# Side-chain replacements in a minibinder for SsrA-binding protein

The target is SsrA-binding protein from Bacteroidota: MCREVSKLEIINRKAAHLYHFYQSFEAGMVLSGSEVKSIKGGNANLSDAYCIVEHGEVKLKNMHISEYKQSQETDYNPKRERKLLLNKTEIRKIERKISEKGFTLIPYKIYLNDRGFIKIELIVASGKKSFDKRESIREKDEKRDLERNLKNRD

The starting binder is: SATERRIEALRRAGDEKGLKALMEELYKLLVGLKGDEPGYEQKIKDYKEWIQEAQQAVDAVQDAAAAQ

Folding the sequences together gives this model.
Amino acid sequence: MCREVSKLEIINRKAAHLYHFYQSFEAGMVLSGSEVKSIKGGNANLSDAYCIVEHGEVKLKNMHISEYKQSQETDYNPKRERKLLLNKTEIRKIERKISEKGFTLIPYKIYLNDRGFIKIELIVASGKKSFDKRESIREKDEKRDLERNLKNRD
Amino acid sequence: SATERRIEALRRAGDEKGLKALMEELYKLLVGLKGDEPGYEQKIKDYKEWIQEAQQAVDAVQDAAAAQ
């Protein structure tokens, strides 16, 4: 009998097709209140998201969180960079591994833990040869959008 | 703890900006911790949890402030 009655799960479904998974890490995210509401409603997308390590911090890039319609935020950026909450030991492990050729850090799944905190599962992963062409096509599409003097993307 | 009391006080006051400022302060403390300092493991755990508690408090303040 399943007792999971209120469950949030946002999955990067393409990740298993694109990558071999090496190791996973659970992280918190620093979010605005409106972003929390959007995520709890399922209005976030991980398909084009990736993580970087800079200056001892892990940042989540290119995750789309739709603006919560009752928000009063001016200048809301649905793809703003988000800070991830990790231990220094975890960050060092990640940084060492992704400095190896072919490894990257990808966001795989967003969920709620037992306390109701939004958590994200990060995967250190390497690309699969059979799927490299599909990633390259998406990167080209994102680069074409780099001529985005309009601020409107996609 | 003093931080938990501060979060609760800001929540009761409806002070969303104060909660966001506290989250930023806690994040800077988290990033600045040295891995060798005494109590590192507990401090890391505490800062991460307090950030997420403050985040929940922002959510609660926004729900209560339905007025325009």
């Amino acid at each position: 009998m399943c007792r999971e009655v209120s469950k949030l799960e946002i999955i990067n479904r393409k990740a298993a097709h694109l990558y071999h998974f090496y190791q996973s890490f659970e992280a918190g995210m620093v979010l605005s209140g409106s972003e929390v509401k959007s995520i709890k409603g399922g209005n976030a997308n991980l398909s084009d998201a990736y993580c970087i390590v800079e200056h001892g911090e892990v940042k989540l890039k290119n995750m789309h969180i739709s603006e919560y319609k009752q928000s009063q935020e001016t200048d809301y950026n649905p793809k703003r960079e988000r800070k991830l909450l990790l231990n220094k030991t975890e960050i060092r492990k990640i940084e060492r591994k992704i400095s190896e050729k072919g490894f990257t850090l990808i966001p795989y799944k967003i969920y709620l833990n037992d306390r109701g905190f939004i958590k994200i599962e990060l995967i250190v992963a390497s690309g699969k040869k059979s799927f490299d062409k599909r990633e390259s096509i998406r990167e080209k599409d994102e680069k074409r959008d780099l001529e985005r003097n309009l601020k409107n993307r996609d | 703890s003093a931080t938990e009391r501060r979060i609760e006080a800001l929540r009761r006051a409806g002070d969303e900006k104060g909660l966001k400022a506290l989250m930023e302060e806690l994040y800077k403390l988290l990033v600045g911790l040295k891995g060798d300092e005494p109590g590192y493991e507990q401090k890391i755990k505490d800062y991460k949890e307090w950030i997420q508690e403050a985040q929940q408090a922002v959510d609660a303040v926004q729900d209560a402030a339905a007025a325009q």

All structures and outcomes here are predictions about the interface, and none has been tested by experiment.

## Q56→N

What happens when Q56, in the starting binder's third helix, shortens to asparagine?

The modelled interface improves. Q56 hydrogen-bonds to the backbone of target R115 and rests against F117, whereas N56 bonds to the backbone of target G116, which may suit a shorter amide. This mutant becomes the parent, the best design so far and the basis for further replacements.

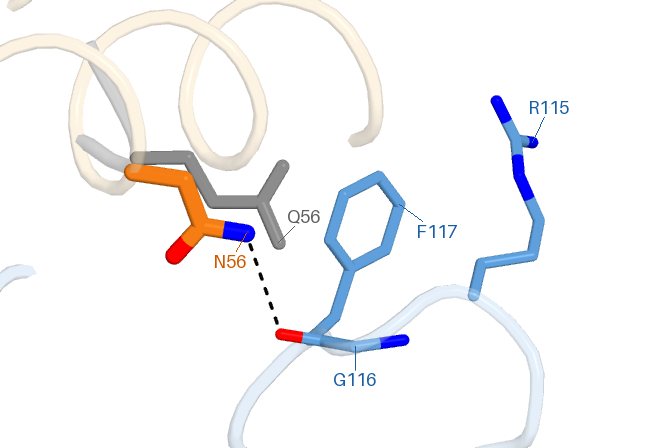
Q56→N beside target R115, G116 and F117, with the old side chain gray, the new one orange and target residues blue. Only one of the repeated predictions is pictured each time, with dashes for its possible hydrogen bonds; only those that persist from model to model count as bonds in the text.

## Q55→M

Can methionine stand in for Q55 in the same helix?

The mutant ranks far worse, so the parent stays. Q55 hydrogen-bonds to the backbone of target M29 and L31 and lies against L31 and V36. No reliable complex is predicted with methionine, plausibly because it cannot supply the amide's hydrogen bonds.

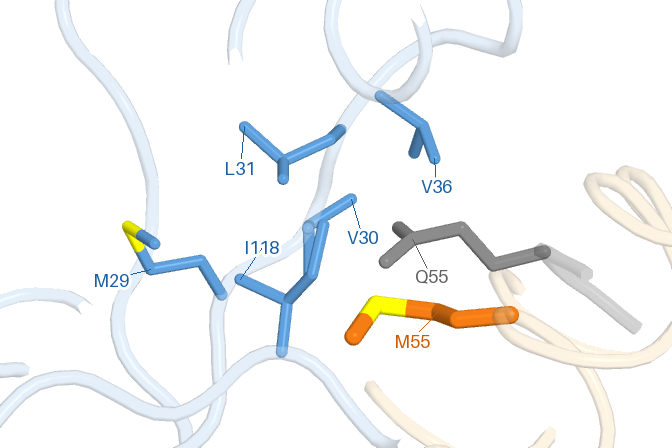
Q55→M with target M29, V30, L31, V36 and I118.

## Y27→N

How does the binder fare with asparagine at Y27, in its second helix?

Binding is predicted to weaken sharply, and Y27 is retained. Tyrosine hydrogen-bonds to target E57 and also touches V30, K83 and L85. The mutant cannot be placed with confidence; asparagine is probably too small to cover this surface.

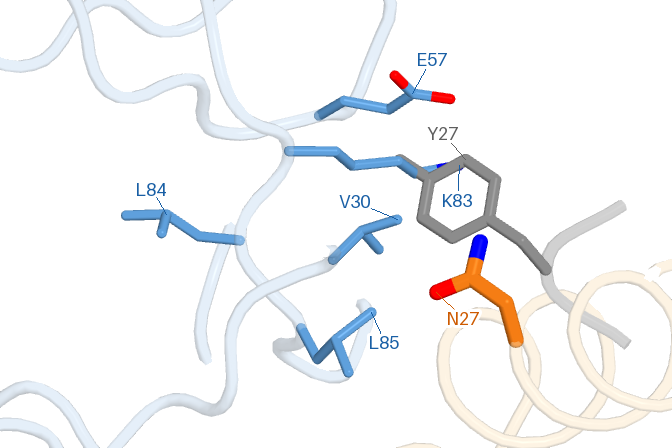
Y27→N with target V30, E57, K83, L84 and L85.

## D63→W

What does tryptophan do at D63, late in the binder's third helix?

The modelled interface deteriorates severely, so D63 stays. Aspartate forms a salt bridge with target K37, while the mutant has no dependable pose. Lost charge, added bulk or both could be responsible.

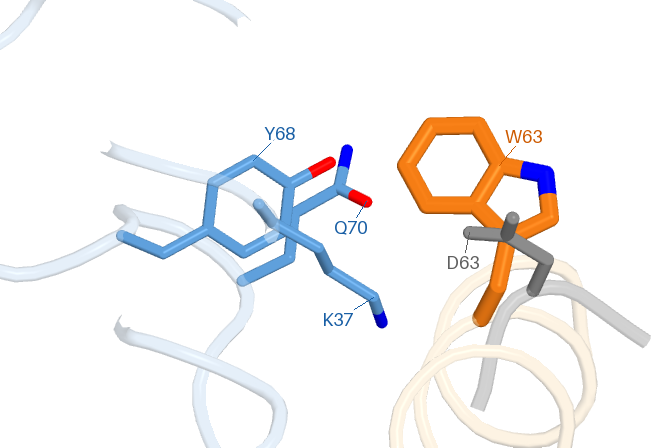
D63→W with target K37, Y68 and Q70.

## K48→F

How does phenylalanine compare with K48 in the binder's third helix?

It ranks far worse and is dropped. K48 lies against target L85 and hydrogen-bonds to N87. A phenyl ring offers a nonpolar surface but no hydrogen-bond donor, which may be why no convincing complex emerges.

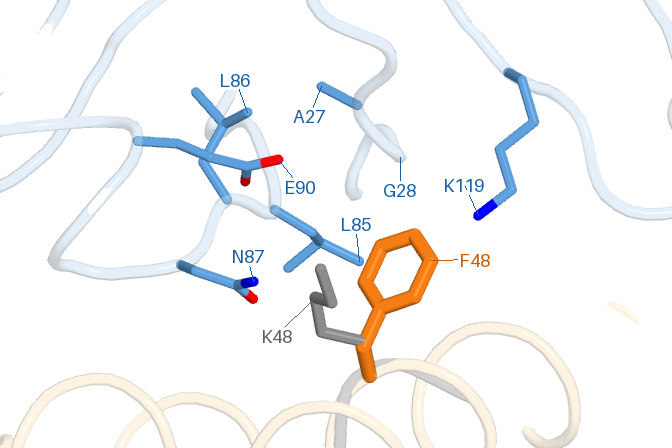
K48→F laid onto the parent's pose, near target L85, L86, N87 and E90.

## N56→F

What if phenylalanine goes to binder position 56 instead?

Predicted binding weakens greatly, and N56 remains. Its hydrogen bond to the backbone of target G116 is impossible for a phenyl ring, and the mutant's placement is uncertain. Taken with the glutamine result, this suggests a site suited to a compact polar group.

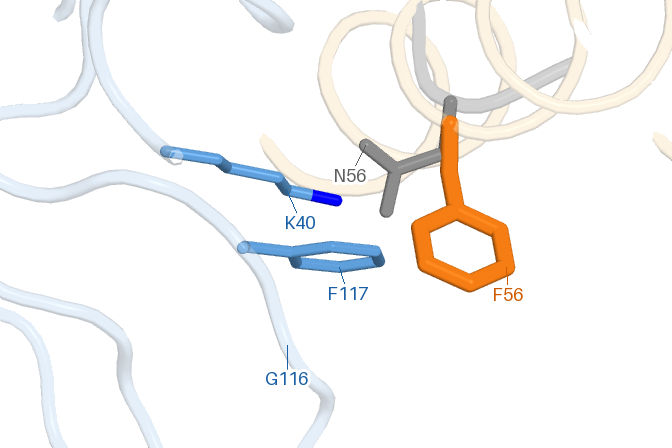
N56→F with target K40, G116 and F117.

## I44→H

What follows when I44, early in the binder's third helix, becomes histidine?

The modelled interface deteriorates, so the parent is unchanged. Histidine keeps isoleucine's contact with target N87 and adds a hydrogen bond to the L86 backbone. However, binder K48 loses its bond to target N87, and binder Q52 its bond to the target's I118 backbone. Accommodating the ring may cost more than it gains.

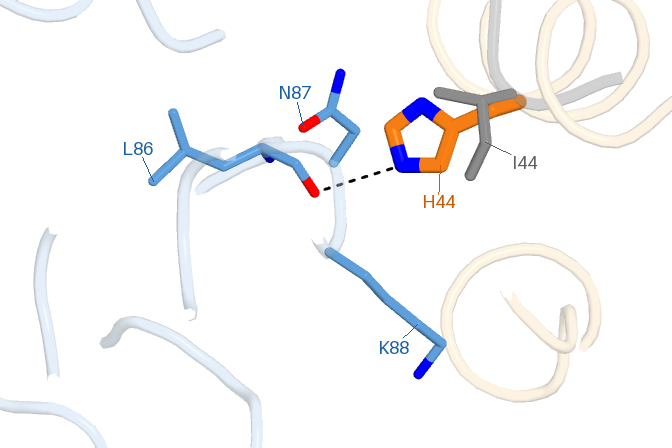
I44→H with target L86, N87 and K88.

## K48→R

Can arginine take the place of binder K48?

This mutant ranks far worse, and lysine is kept. With no trustworthy pose, the fate of the contacts with target L85 and N87 is unknown. Since both arginine and phenylalanine do badly, lysine's slim shape may matter; positive charge alone seems insufficient.

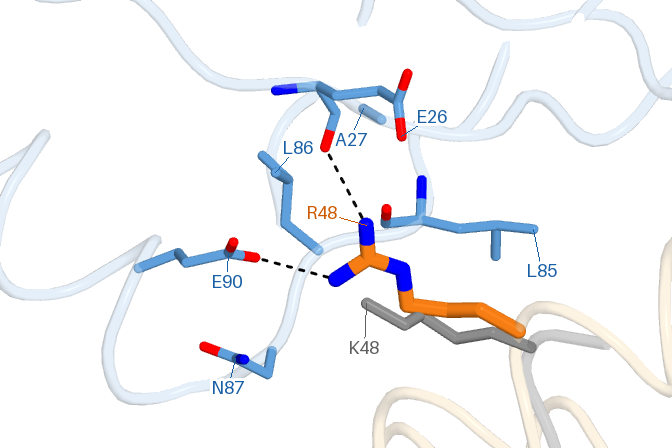
K48→R near target L85, L86, N87 and E90.

## L33→Q

What is the effect of glutamine at L33, in the loop between the binder's second and third helices?

Binding is predicted to be much weaker, so leucine stays. L33 only grazes target K88, yet the mutant yields no reliable complex. The contacts do not explain this, though leucine might support the binder's own fold.

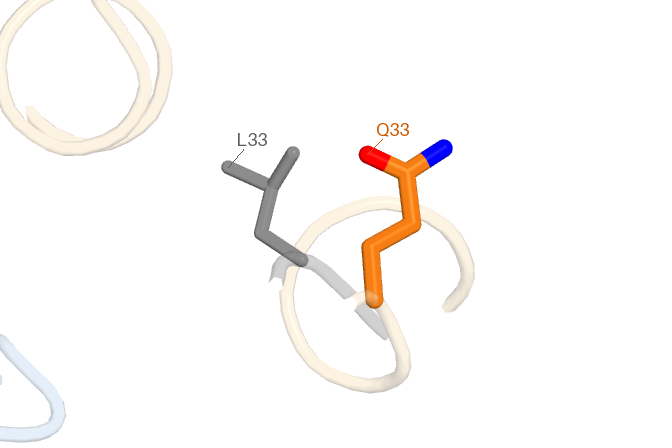
L33→Q laid onto the parent's pose, with no target residue near enough to draw.

## E49→W

How does tryptophan fare at E49, in the binder's third helix?

The modelled interface deteriorates greatly, and the replacement is discarded. E49 makes a salt bridge with target R115 and touches F117. The mutant has no credible pose, and this result alone cannot separate lost charge from added bulk.

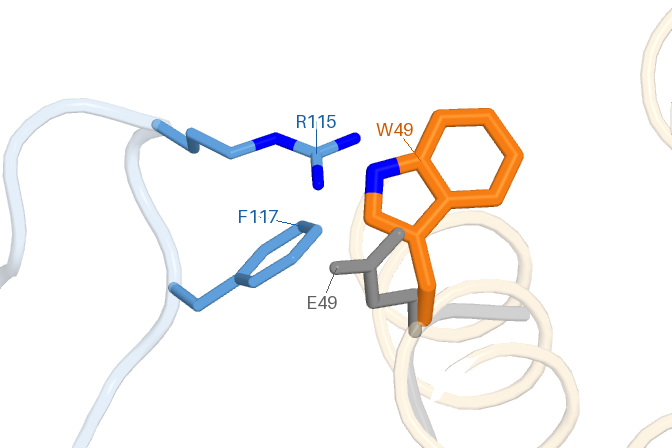
E49→W laid onto the parent's pose, with target R115 and F117.

## G35→E

What happens when G35, in the binder's loop, becomes glutamate?

The mutant ranks better and becomes the parent. Glycine has no consistent target contact, but E35 reaches target K88 and forms a salt bridge with R92. An acidic side chain appears to complement this basic patch.

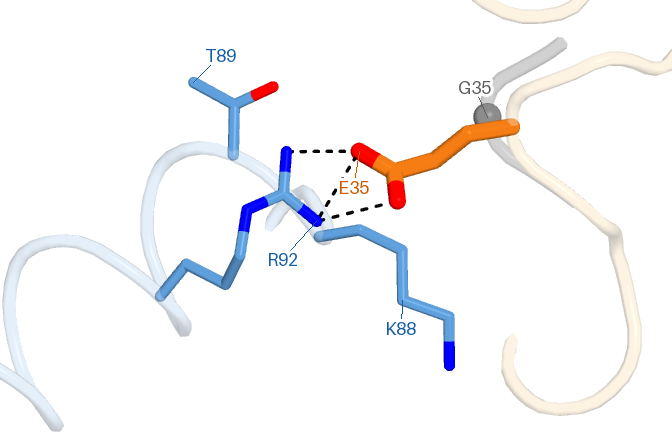
G35→E with target K88, T89 and R92.

## D59→V

How does valine compare with D59 in the binder's third helix?

It is predicted to strengthen binding and is carried forward. D59 touches target V36 and forms salt bridges with K37 and K40. Valine gives up those bridges and nestles against target G33, V36 and K37, suggesting that nonpolar packing is worth more here. Elsewhere, binder L30 gains contact with target L85 and N87, while binder V31 loses contact with target E57 and K88.

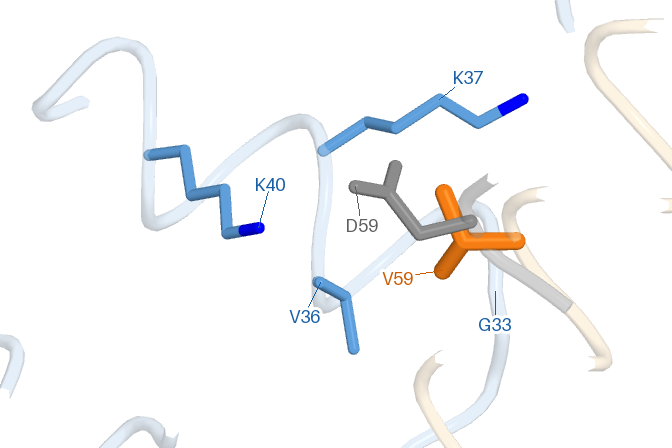
D59→V with target G33, V36, K37 and K40.

## V58→T

What does threonine do at the neighboring binder residue, V58?

The ranking is about the same, so V58 stays. Valine barely reaches target G33, whereas threonine hydrogen-bonds to its backbone. Other contacts come and go, including the loss of binder Y40's bond to target T89, so the changes may cancel.

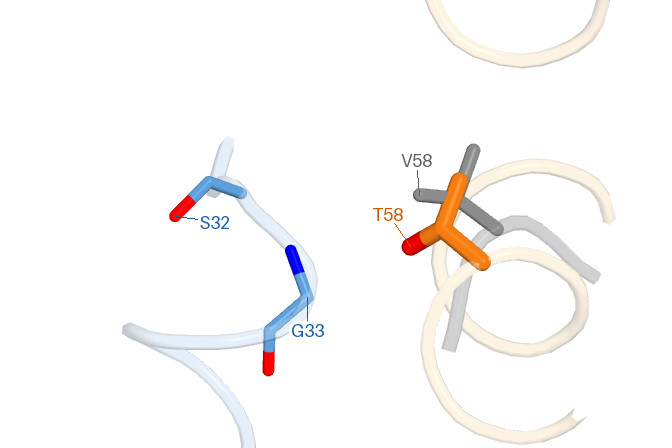
V58→T with target S32 and G33.

## E53→I

What if E53, midway along the binder's third helix, becomes isoleucine?

Predicted binding hardly changes, and the parent stands. The salt bridge to target R115 goes, but contact with F117 persists. Binder E49 gains packing against target R115, which may compensate.

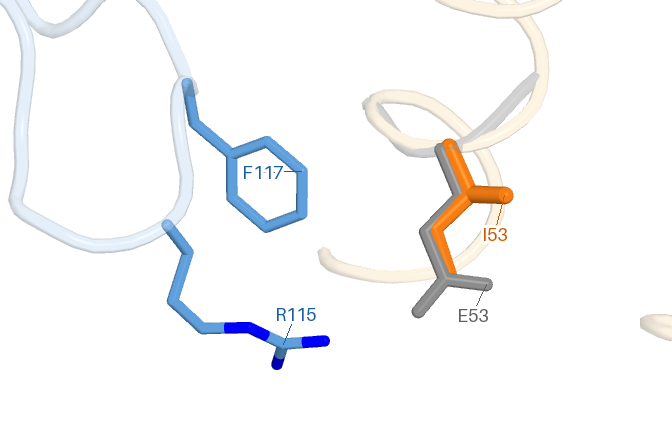
E53→I with target R115 and F117.

## E49→A

How does trimming binder E49 to alanine affect the design?

The mutant ranks about level with the parent and is not adopted. Alanine still touches target F117 but cannot pair with R115. That salt bridge seems dispensable, perhaps because binder E53 also engages target R115.

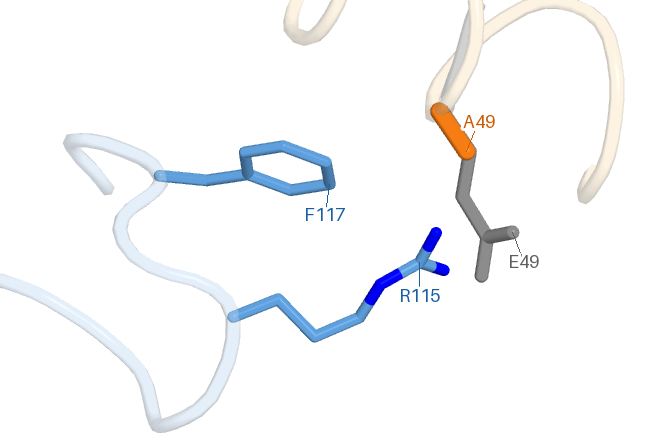
E49→A with target R115 and F117.

## E49→Q

And what about glutamine at binder E49?

The modelled interface holds steady, so E49 remains. Glutamine trades the salt bridge for a hydrogen bond to target R115 and lies against R115 and F117. With alanine and glutamine both tolerated, tryptophan's problem is more likely bulk than lost charge.

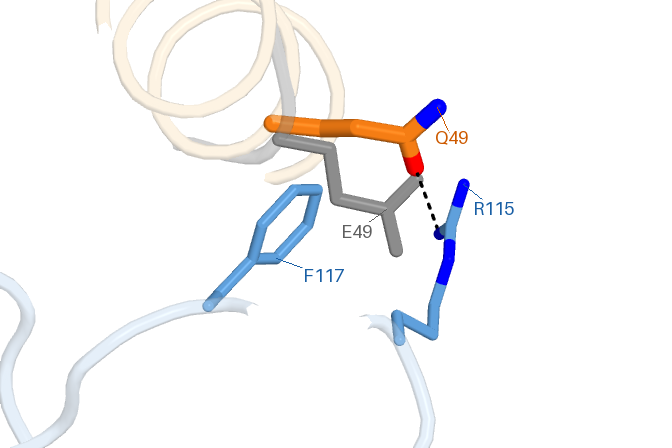
E49→Q with target R115 and F117.

## I44→S

How does the binder fare with serine at I44?

Predicted binding strengthens, making this mutant the parent. Serine keeps the contact with target N87 and adds a hydrogen bond to it. Binder Y40 also gains packing against target N87 and T89 and a bond to the K88 backbone. Unlike histidine, a small polar residue may let this region settle against the target.

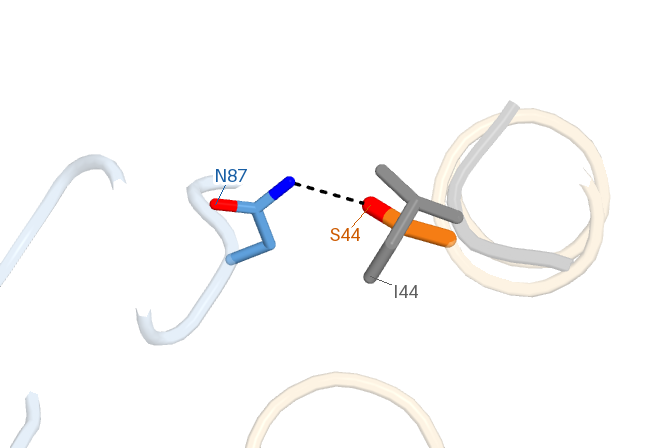
I44→S with target N87.

## Q62→L

What does leucine do at Q62, late in the binder's third helix?

The mutant ranks much like the parent, which is retained. Leucine preserves contact with target G33 but loses glutamine's hydrogen bond to K37, so that bond appears to contribute little.

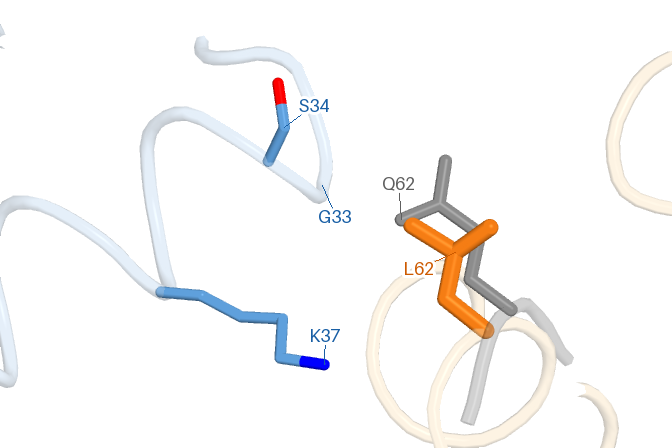
Q62→L with target G33, S34 and K37.

## Q56→N, G35→E, D59→V and I44→S together

The best design carries these replacements, ranks far better than the start and has a confidently predicted interface. Its sequence is: SATERRIEALRRAGDEKGLKALMEELYKLLVGLKEDEPGYEQKSKDYKEWIQEAQNAVVAVQDAAAAQ

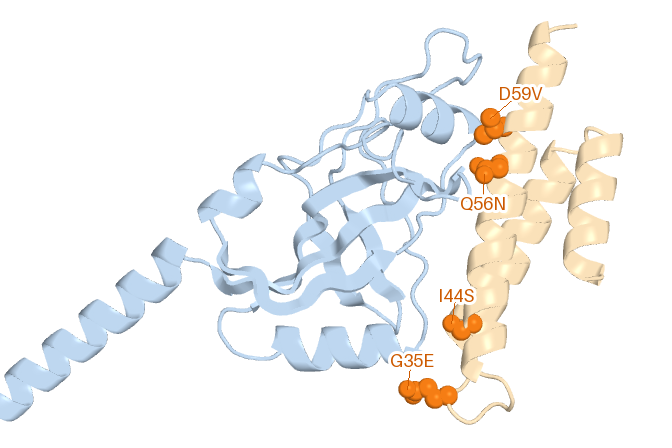
The whole final complex, with the target pale blue, the binder pale orange and side chains that differ from the start as orange spheres.

## What this target wants

The predictions favor a binder whose third helix offers amides to the target's backbone: Q55 to target M29 and L31, N56 to target G116, and the unvaried Q52 to target I118. Binder Y27, L30, K48 and I51 gather around target L85, with tyrosine preferred at 27 and lysine at 48.

Near target N87 to R92, the models favor a small polar residue at binder position 44 and an acid at 35, alongside the hydrogen-bonding Y40. Near target V36 and K37, they favor a compact nonpolar residue at binder position 59 and aspartate at 63.

Binder positions 49, 53, 58 and 62 tolerate modest changes without predicted gain. The predictions argue against aromatic rings at binder positions 44, 48, 49, 56 and 63, arginine at 48, and giving up Y27, Q55 or the loop's L33.